The target was a magnesium transporter from Verrucomicrobiales, or possibly a single domain of it. Its binding site lay mainly on beta strands, with contributions from nearby loops, and the binder was an antibody Fv, numbered here sequentially along each chain. All structures and binding outcomes were predicted by a model, and none was measured in an assay.

Target sequence: MPSLEAPSDKPYPFVYFITIKNNSNQKVKIFGRKWILTSKDGQKLVVEGEGVVGQFPEILAGEEFNYNSYHVISCDSQVGGAFFGETNNGIPIYTKIPSFELTIPKWA

Starting heavy and light chains: VH: QVQLVQSGAEVKKPGSSVKVSCKASGGSFSSDDHMISWVRQAPGQGLEWMGGIVPYIDITNYAQKFQGRVTITADESTSTAYMELSSLRSEDTAVYYCARDAGNFSYYVWGQGTTVTVSS VL: DIQMTQSPSSVSTSVGDRVTITCRASQDIDTALAWYQQKPGKAPKLLIYDASNLFSGVPSRFSGSGSGTDFTLTISTLQPEDFATYYCQQGISLPLTFGGGTKVDIK

Backbone model:
Amino acid sequence: MPSLEAPSDKPYPFVYFITIKNNSNQKVKIFGRKWILTSKDGQKLVVEGEGVVGQFPEILAGEEFNYNSYHVISCDSQVGGAFFGETNNGIPIYTKIPSFELTIPKWA
Amino acid sequence: QVQLVQSGAEVKKPGSSVKVSCKASGGSFSSDDHMISWVRQAPGQGLEWMGGIVPYIDITNYAQKFQGRVTITADESTSTAYMELSSLRSEDTAVYYCARDAGNFSYYVWGQGTTVTVSS
Amino acid sequence: DIQMTQSPSSVSTSVGDRVTITCRASQDIDTALAWYQQKPGKAPKLLIYDASNLFSGVPSRFSGSGSGTDFTLTISTLQPEDFATYYCQQGISLPLTFGGGTKVDIK
């Protein structure tokens, strides 16, 4: 029997596509985001910053903002995150993204 | 307002190496998950991605064409990235740019370019 | 590697004209497509990211569309400062790859 090869630990960039939909009746401006990447060994990487893709999108009522981004991981990880901002009359918002998994392709 | 300032032009002989620096100002390498990439452009030609580094986590990726000849590093304390290309040939004559993405492989800040001329 | 094919390679046109540049990817890249403008002797400048999003400070006469493999950059009313070479670039997988460029000359 050939031995099983261990998974590679090379860094891998995962590109993902995000849609932020404004289901409210007011314009919303996004000020920032926070991402929490939890590797399968339990280590957490927190990525946060101002804006989204170097900008502060303003999303009209009923409209959406689409973008792509990446995270570089070295092992399988679970990703969660949130966006924060405010409405045009200053009401703060916080919207959580459902978590999802990033699985590094393996040699089968 | 991030700006990238590169080191000056270089003239090199075939077989030697060149190391180009790229200093960030108005921002730091450690704030966001972003890549500093090196892109070159030979005279009259298009743009060619050579590789990049994510300085925040010190992870590099190289285009296969340059694997083994290129080394990309970053020094977070000085907010400076470096690209070293070894075993230079005349076809390595090009303008070398560093560029910073916004976390989406779209390069919104570019250095001014460093002309490297390889001649005997 | 993903090959990016731009057309036309050059266009001669007049101020005020509508200019359309196309870019085709050799495989599906979803919307991970950027457009750059480059003037002689200068670094490229980002115009469009994620196929259709206008980067901050870029004039609204620039627009992008497409998804999958076929993408378009449009300049609705060409201005004298739009004389440049334009490049598309895929951002879905490494190595990142650029189109061959489209030179826009004033007639």

At the start, heavy CDR-H3 lay along target N68, S69 and Y70, with CDR-H1 near R33 and V47 and CDR-H2 near V72. The light chain covered target P13, V15 and F17, as well as the region around Q55 and Y67. Each variant was made from the template, meaning the best design so far, and compared with it.

The first variant changed heavy N to A at position 104 and light L to R at position 94. Heavy N104 had rested against target V53 and N68, and light L94 against P13. Predicted binding was lower, and the model could not place the binder reliably. Shortening heavy 104 may have left a gap, or the charge at light 94 may have suited the nonpolar proline poorly.

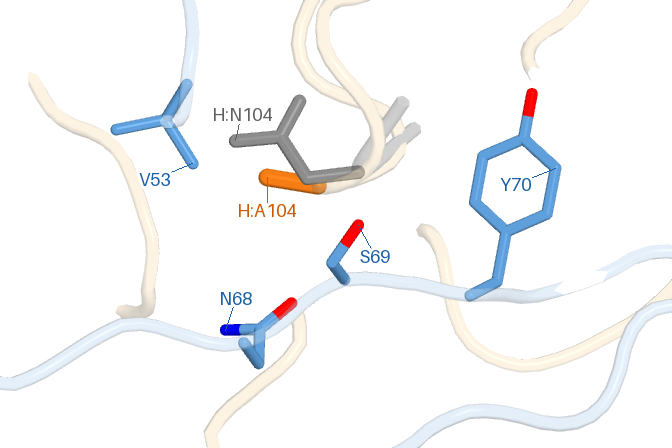
Heavy N to A at position 104 near target V53, N68 and Y70, with the old side chain gray, the new one orange and the target blue. Throughout, dashed lines are the polar contacts of just the one model drawn; the description keeps to bonds found in a majority of the models.

Next came light D to T at position 50 and light L to Q at position 54. D50 had touched target Y67 and hydrogen-bonded to N68, while L54 grazed Q55. The complex was predicted to form about as readily, and the template stayed. T50 preserved those interactions and also bonded to the N68 backbone, as did heavy N104. A hydroxyl apparently could stand in for the carboxylate.

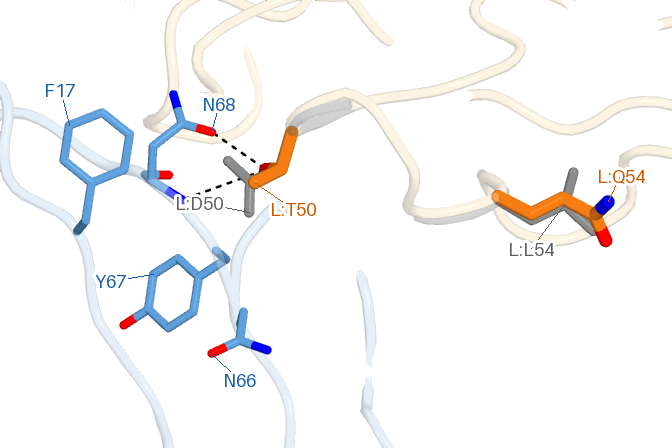
Light D to T at position 50 and L to Q at position 54, with target N66, Y67 and N68.

Heavy G to S at position 103 was paired with light D to K at position 30. The G103 backbone had hydrogen-bonded to target S69 and Y70, and D30 had leaned on F17. In the model, these mutations appeared to leave the binder better at binding, and both were kept. The new residues made the same contacts, so the gain had no clear explanation, though serine may have steadied the loop by being less flexible than glycine.

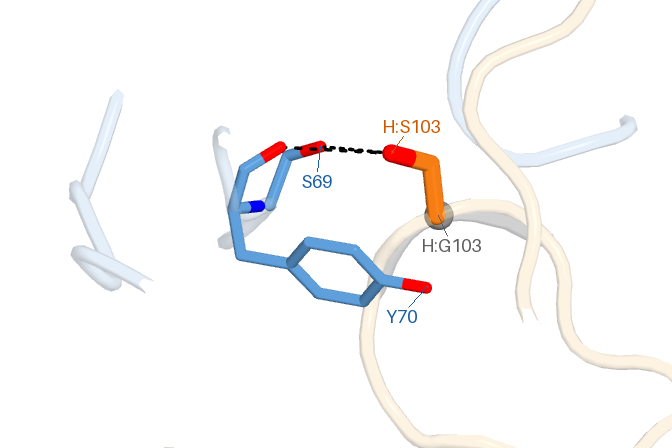
Heavy G to S at position 103 beside target S69 and Y70.

Another variant carried heavy F to I at position 105 and light I to L at position 29. F105 had nestled among target P13, V15 and Y70, whereas I29 only brushed F17. The binder likely ranked far below the template in predicted binding, with no dependable placement. A branched side chain may have fitted poorly where the flat ring had been, although the light mutation could also have disturbed its loop.

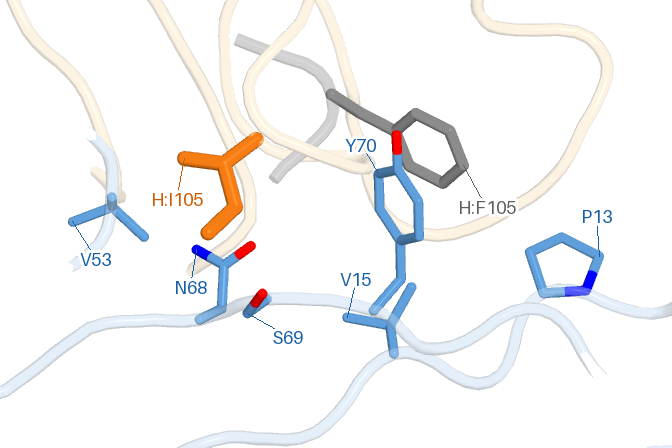
Heavy F to I at position 105, overlaid on the template's pose near target P13, V15 and Y70.

Heavy V to T at position 54 and S to G at position 103 then joined light S to K at position 93. V54 had skimmed target V72, the S103 backbone had bonded to S69 and Y70, and S93 had no lasting contact. This form was predicted to perform worse than the template. The backbone bonds survived, and heavy H34 and N61 even gained bonds to target R33 and P11, so the contacts did not explain the decline. It was consistent with a preference for serine at heavy 103, without isolating it.

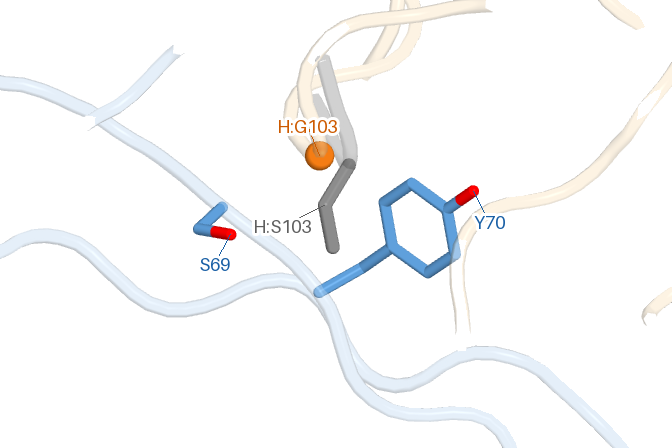
Heavy S to G at position 103 beside target S69 and Y70.

Heavy D to I at position 32 came with light T to V at position 31. D32 had formed a salt bridge with target R33, and T31 lay at the fringe of F17 and N68. Computed binding was far lower, and the binder's position became uncertain. Isoleucine perhaps gave up the charge pair without supplying a well-shaped surface in return, but the lost light-chain hydroxyl could also have mattered.

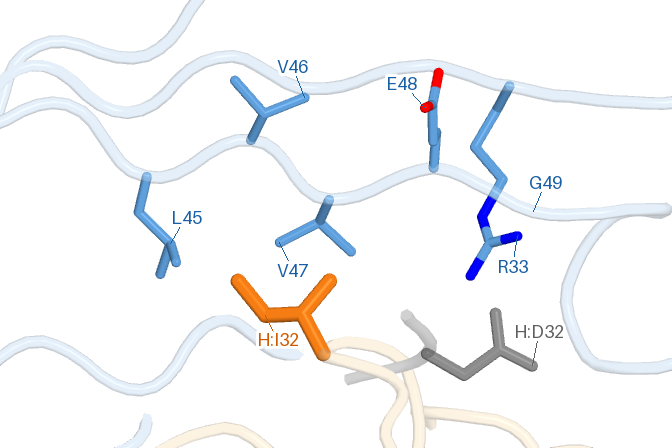
Heavy D to I at position 32, overlaid on the template's pose near target R33 and V47.

The next mutations were heavy S to T at position 103 and light I to T at position 29. S103 had held target S69 and Y70 through its backbone, and I29 had just reached F17. The complex was predicted to form far less readily, with no convincing arrangement. Threonine's extra methyl may have crowded the backbone pairing, or light CDR-L1 may have needed its isoleucine for support.

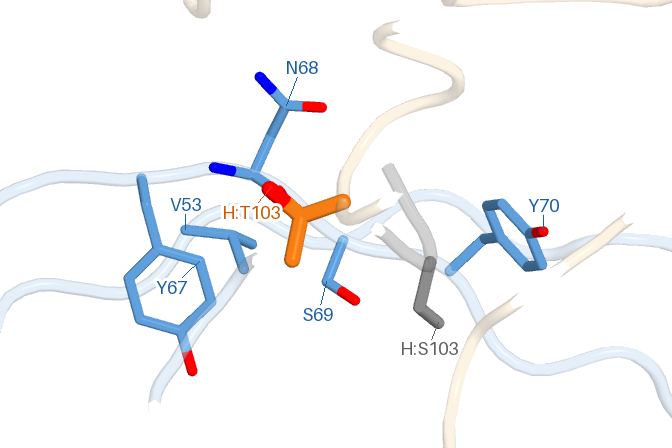
Heavy S to T at position 103, overlaid on the template's pose near target N68, S69 and Y70.

One variant combined heavy D to L at position 101, heavy A to Y at position 102 and light D to Y at position 50. D101 had hydrogen-bonded to target Y70, A102 had touched V53, and D50 had met Y67 and N68. The modelled binder appeared far worse at binding and could not be confidently positioned. Added bulk and lost carboxylates at the center of the site were plausible causes.

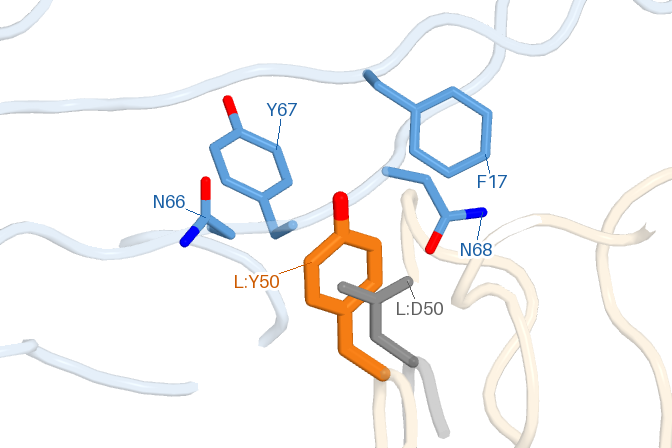
Light D to Y at position 50 near target F17, Y67 and N68.

Heavy H to V at position 34 accompanied light Y to K at position 49. H34 had grazed target Y70, and Y49, a framework residue, had lain against V53 and Q55. Predicted binding put this variant far below the template, and its placement was unreliable. Lysine may have been a poor substitute for a broad ring, or the histidine may have helped shape CDR-H1.

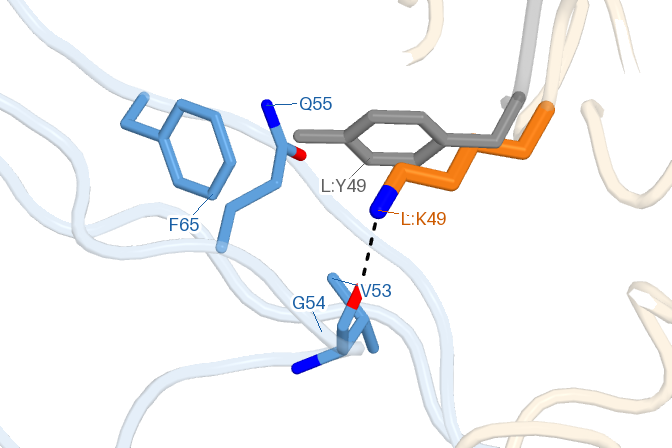
Light Y to K at position 49 near target V53, Q55 and F65.

Then came heavy D to F at position 32 and light F to W at position 55. D32 had paired with target R33, and F55 had rested against Q55. This form was predicted to perform better and became the template. Heavy F32 traded the salt bridge for contact with V47, while light W55 covered G54 as well as Q55. The salt bridge was thus dispensable in this pairing, perhaps because the larger rings buried more surface.

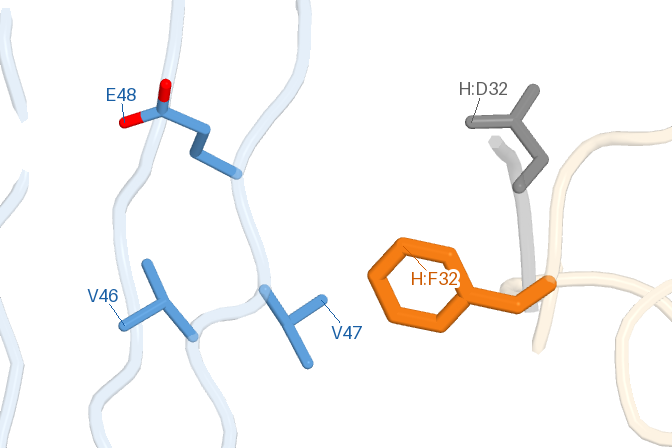
Heavy D to F at position 32 near target V46, V47 and E48, with the old binder overlaid on the new pose.

Heavy H to R at position 34 was tried with light S to Y at position 56. Both old residues had made only glancing contact, H34 with target Y70 and S56 with Q55. Predicted binding was far lower, with no trustworthy arrangement of the complex. Either larger side chain might have caused crowding, and a structural role for H34 would fit both substitutions tried there.

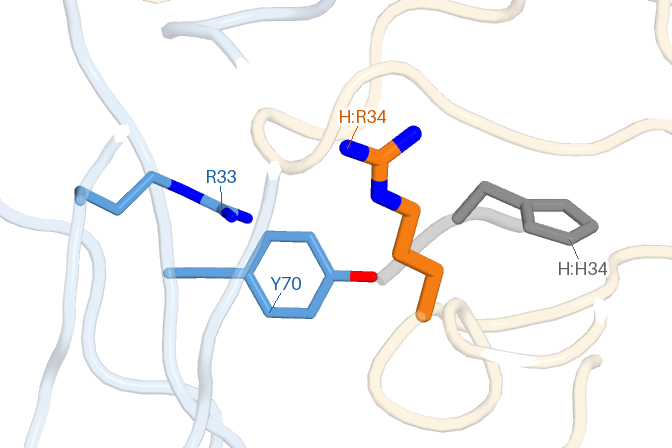
Heavy H to R at position 34 near target R33 and Y70.

The following variant changed heavy F to H at position 32 and heavy F to A at position 105. F32 had touched target V47, and F105 had contacted P13, V15 and Y70. The modelled complex formed less readily. H32 still reached V47, but A105 retained only a faint contact with Y70. Losing that nonpolar packing was a likely cost, though the more polar ring at 32 may have contributed.

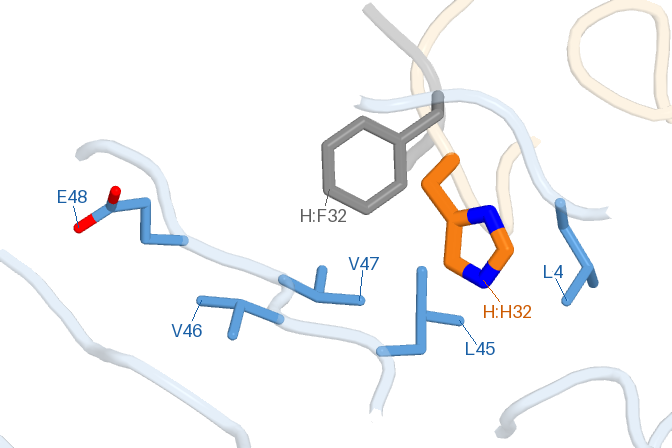
Heavy F to H at position 32 near target V46, V47 and E48.

Light A to V at position 32 was combined with light L to I at position 94. A32 had sat against target F17, and L94 against P13. In the model, the binder appeared far worse at binding. Both contacts remained and V32 also reached N68, but light I92 lost F17 and heavy S103 lost its bond to S69. The beta-branched replacements may have nudged the binder out of its close fit.

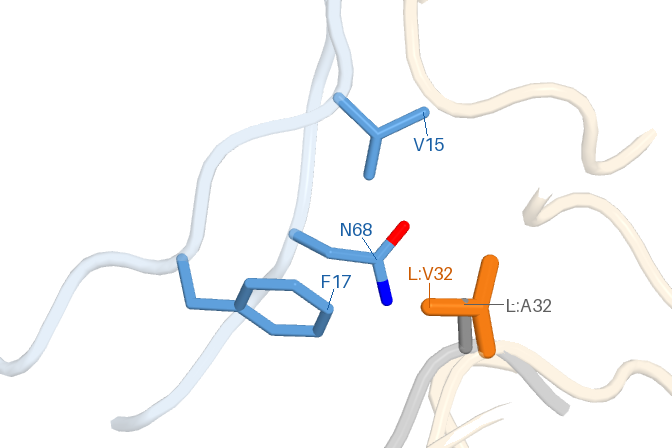
Light A to V at position 32 near target V15, F17 and N68.

Heavy Y to R at position 56 came with a return of light D to T at position 50. Y56 had no persistent contact by then, while D50 had bonded to target Y67 and N68. The binder likely ranked above the template in predicted binding, and both mutations were carried forward. T50 again bonded to N68 and its backbone, and R56 brushed V72. Heavy S103 lost its S69 bond, but heavy S31 gained one to the E48 backbone and F32 spread onto R33 and W35. Since T50 had earlier been part of a neutral pair, the gain may have depended on R56 or on the changed template.

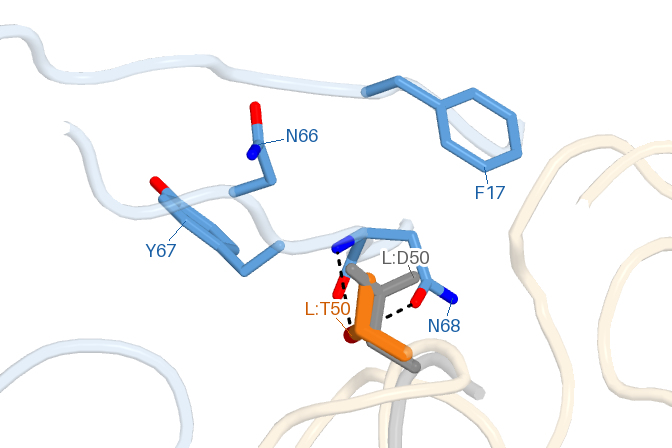
Light D to T at position 50 near target N66, Y67 and N68.

Heavy P to L at position 55 and I to S at position 59 were joined by light S to K at position 93. Only I59 had touched the target consistently, at P11. This form was predicted to perform better and became the template. S59 kept P11, while L55 and K93 made no steady contact. Elsewhere, heavy R56 bonded to the V72 backbone, D33 met Y70, and S31 paired backbone to backbone with E48. The benefit seemed indirect, perhaps because removing proline let the heavy loops settle.

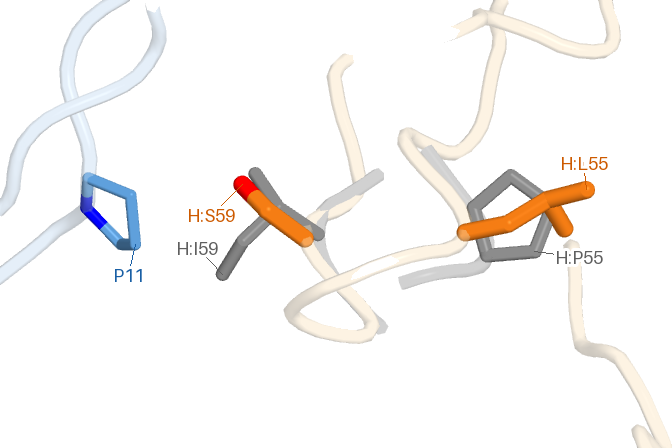
Heavy I to S at position 59 and P to L at position 55, with target P11.

Heavy D to N at position 33 was paired with light I to L at position 92. D33 had touched target Y70 and bonded to the V72 backbone, and I92 had leaned on F17. Computed binding was lower. L92 kept F17 and added V15, but N33 bonded to the Y70 backbone instead. Heavy S31 lost its bonds to E48 and F32 lost W35, suggesting that CDR-H1 had shifted.

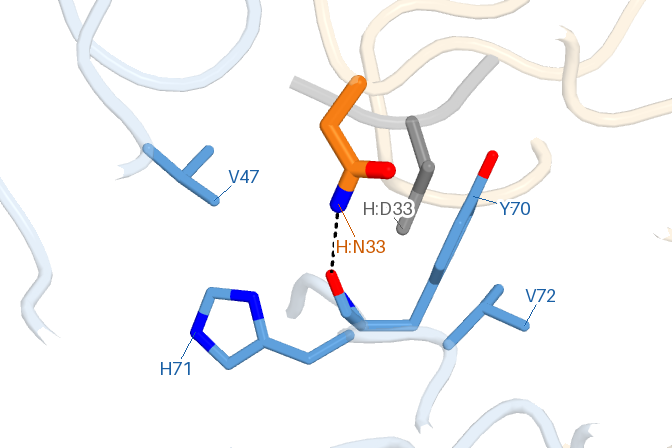
Heavy D to N at position 33 near target Y70, H71 and V72.

Another variant changed heavy S to Q at position 31 and heavy F to L at position 32. S31 had bonded to the target E48 backbone, and F32 had spanned R33, W35 and V47 through G49. The complex was predicted to form less readily. Q31 merely skimmed the strand, and L32 kept only R33 and V47. The lost bonds and the smaller nonpolar footprint could each have contributed.

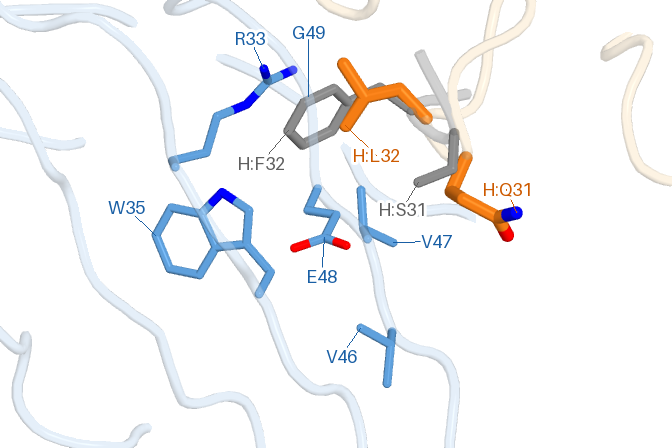
Heavy F to L at position 32 and S to Q at position 31 near target R33, W35, V47 and E48.

Light A to N at position 32 came with light N to W at position 53. A32 had touched target F17, and N53 had bonded to the N66 backbone. The modelled binder appeared worse at binding. N32 added a bond to N68, and W53 reached F65 while still bonding to N66, but light T50 lost the N68 backbone. As with valine, enlarging light 32 may have disturbed its neighbors.

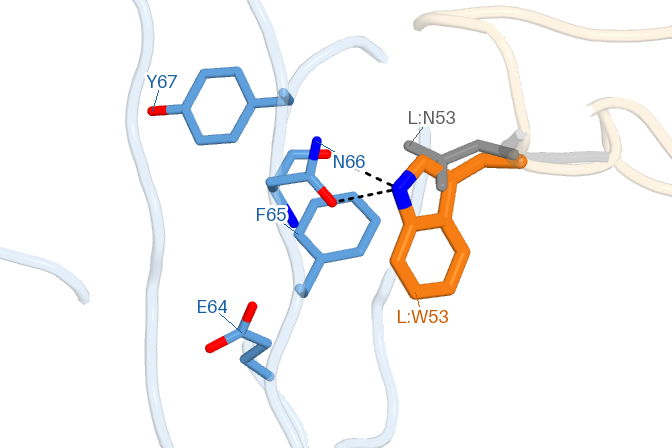
Light N to W at position 53 near target F65, N66 and Y67.

The best design was therefore the template established when heavy L55, heavy S59 and light K93 were added. It also carried heavy F32, R56 and S103 and light K30, T50 and W55. Its predicted binding was far better than at the start, and its interface was modelled with confidence.

Final heavy and light chains: VH: QVQLVQSGAEVKKPGSSVKVSCKASGGSFSSFDHMISWVRQAPGQGLEWMGGIVLRIDSTNYAQKFQGRVTITADESTSTAYMELSSLRSEDTAVYYCARDASNFSYYVWGQGTTVTVSS VL: DIQMTQSPSSVSTSVGDRVTITCRASQDIKTALAWYQQKPGKAPKLLIYTASNLWSGVPSRFSGSGSGTDFTLTISTLQPEDFATYYCQQGIKLPLTFGGGTKVDIK

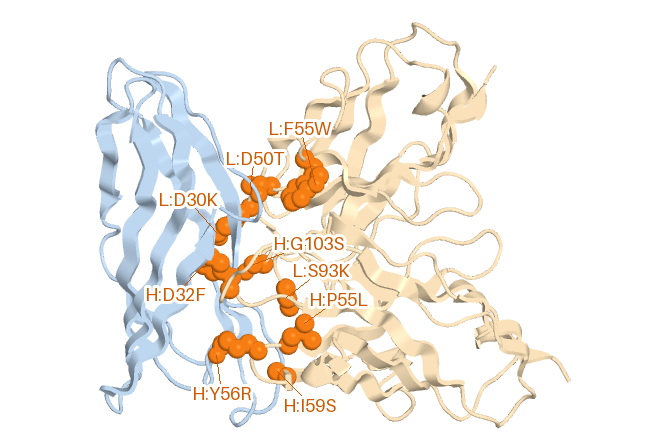
The whole final complex, with the target pale blue, the binder pale orange and side chains that differ from the start as orange spheres.

Because mutations always came in groups, the preferences at single positions remained inferences. The predictions favored a binder that hydrogen-bonded to the target's exposed backbone, with serine at heavy 103 along S69 and Y70, serine at heavy 31 beside E48, and aspartate at heavy 33 and arginine at heavy 56 beside V72. Heavy D101 supplied a polar partner for Y70, and compact polar residues at light 50 and 53 suited N68 and N66.

Around these bonds, the predictions favored aromatic rings: heavy F105 against P13, V15 and Y70, heavy F32 across R33, W35 and V47, light Y49 against V53, and light W55 over G54 and Q55. A small light A32 and nonpolar light I92 suited F17, as light L94 suited P13. The changes to avoid were added bulk at heavy 102, heavy 103 or light 32, loss of the phenyl rings at heavy 32 and 105, and replacement of heavy H34 or light I29, which hardly touched the target yet may have supported the loops that did.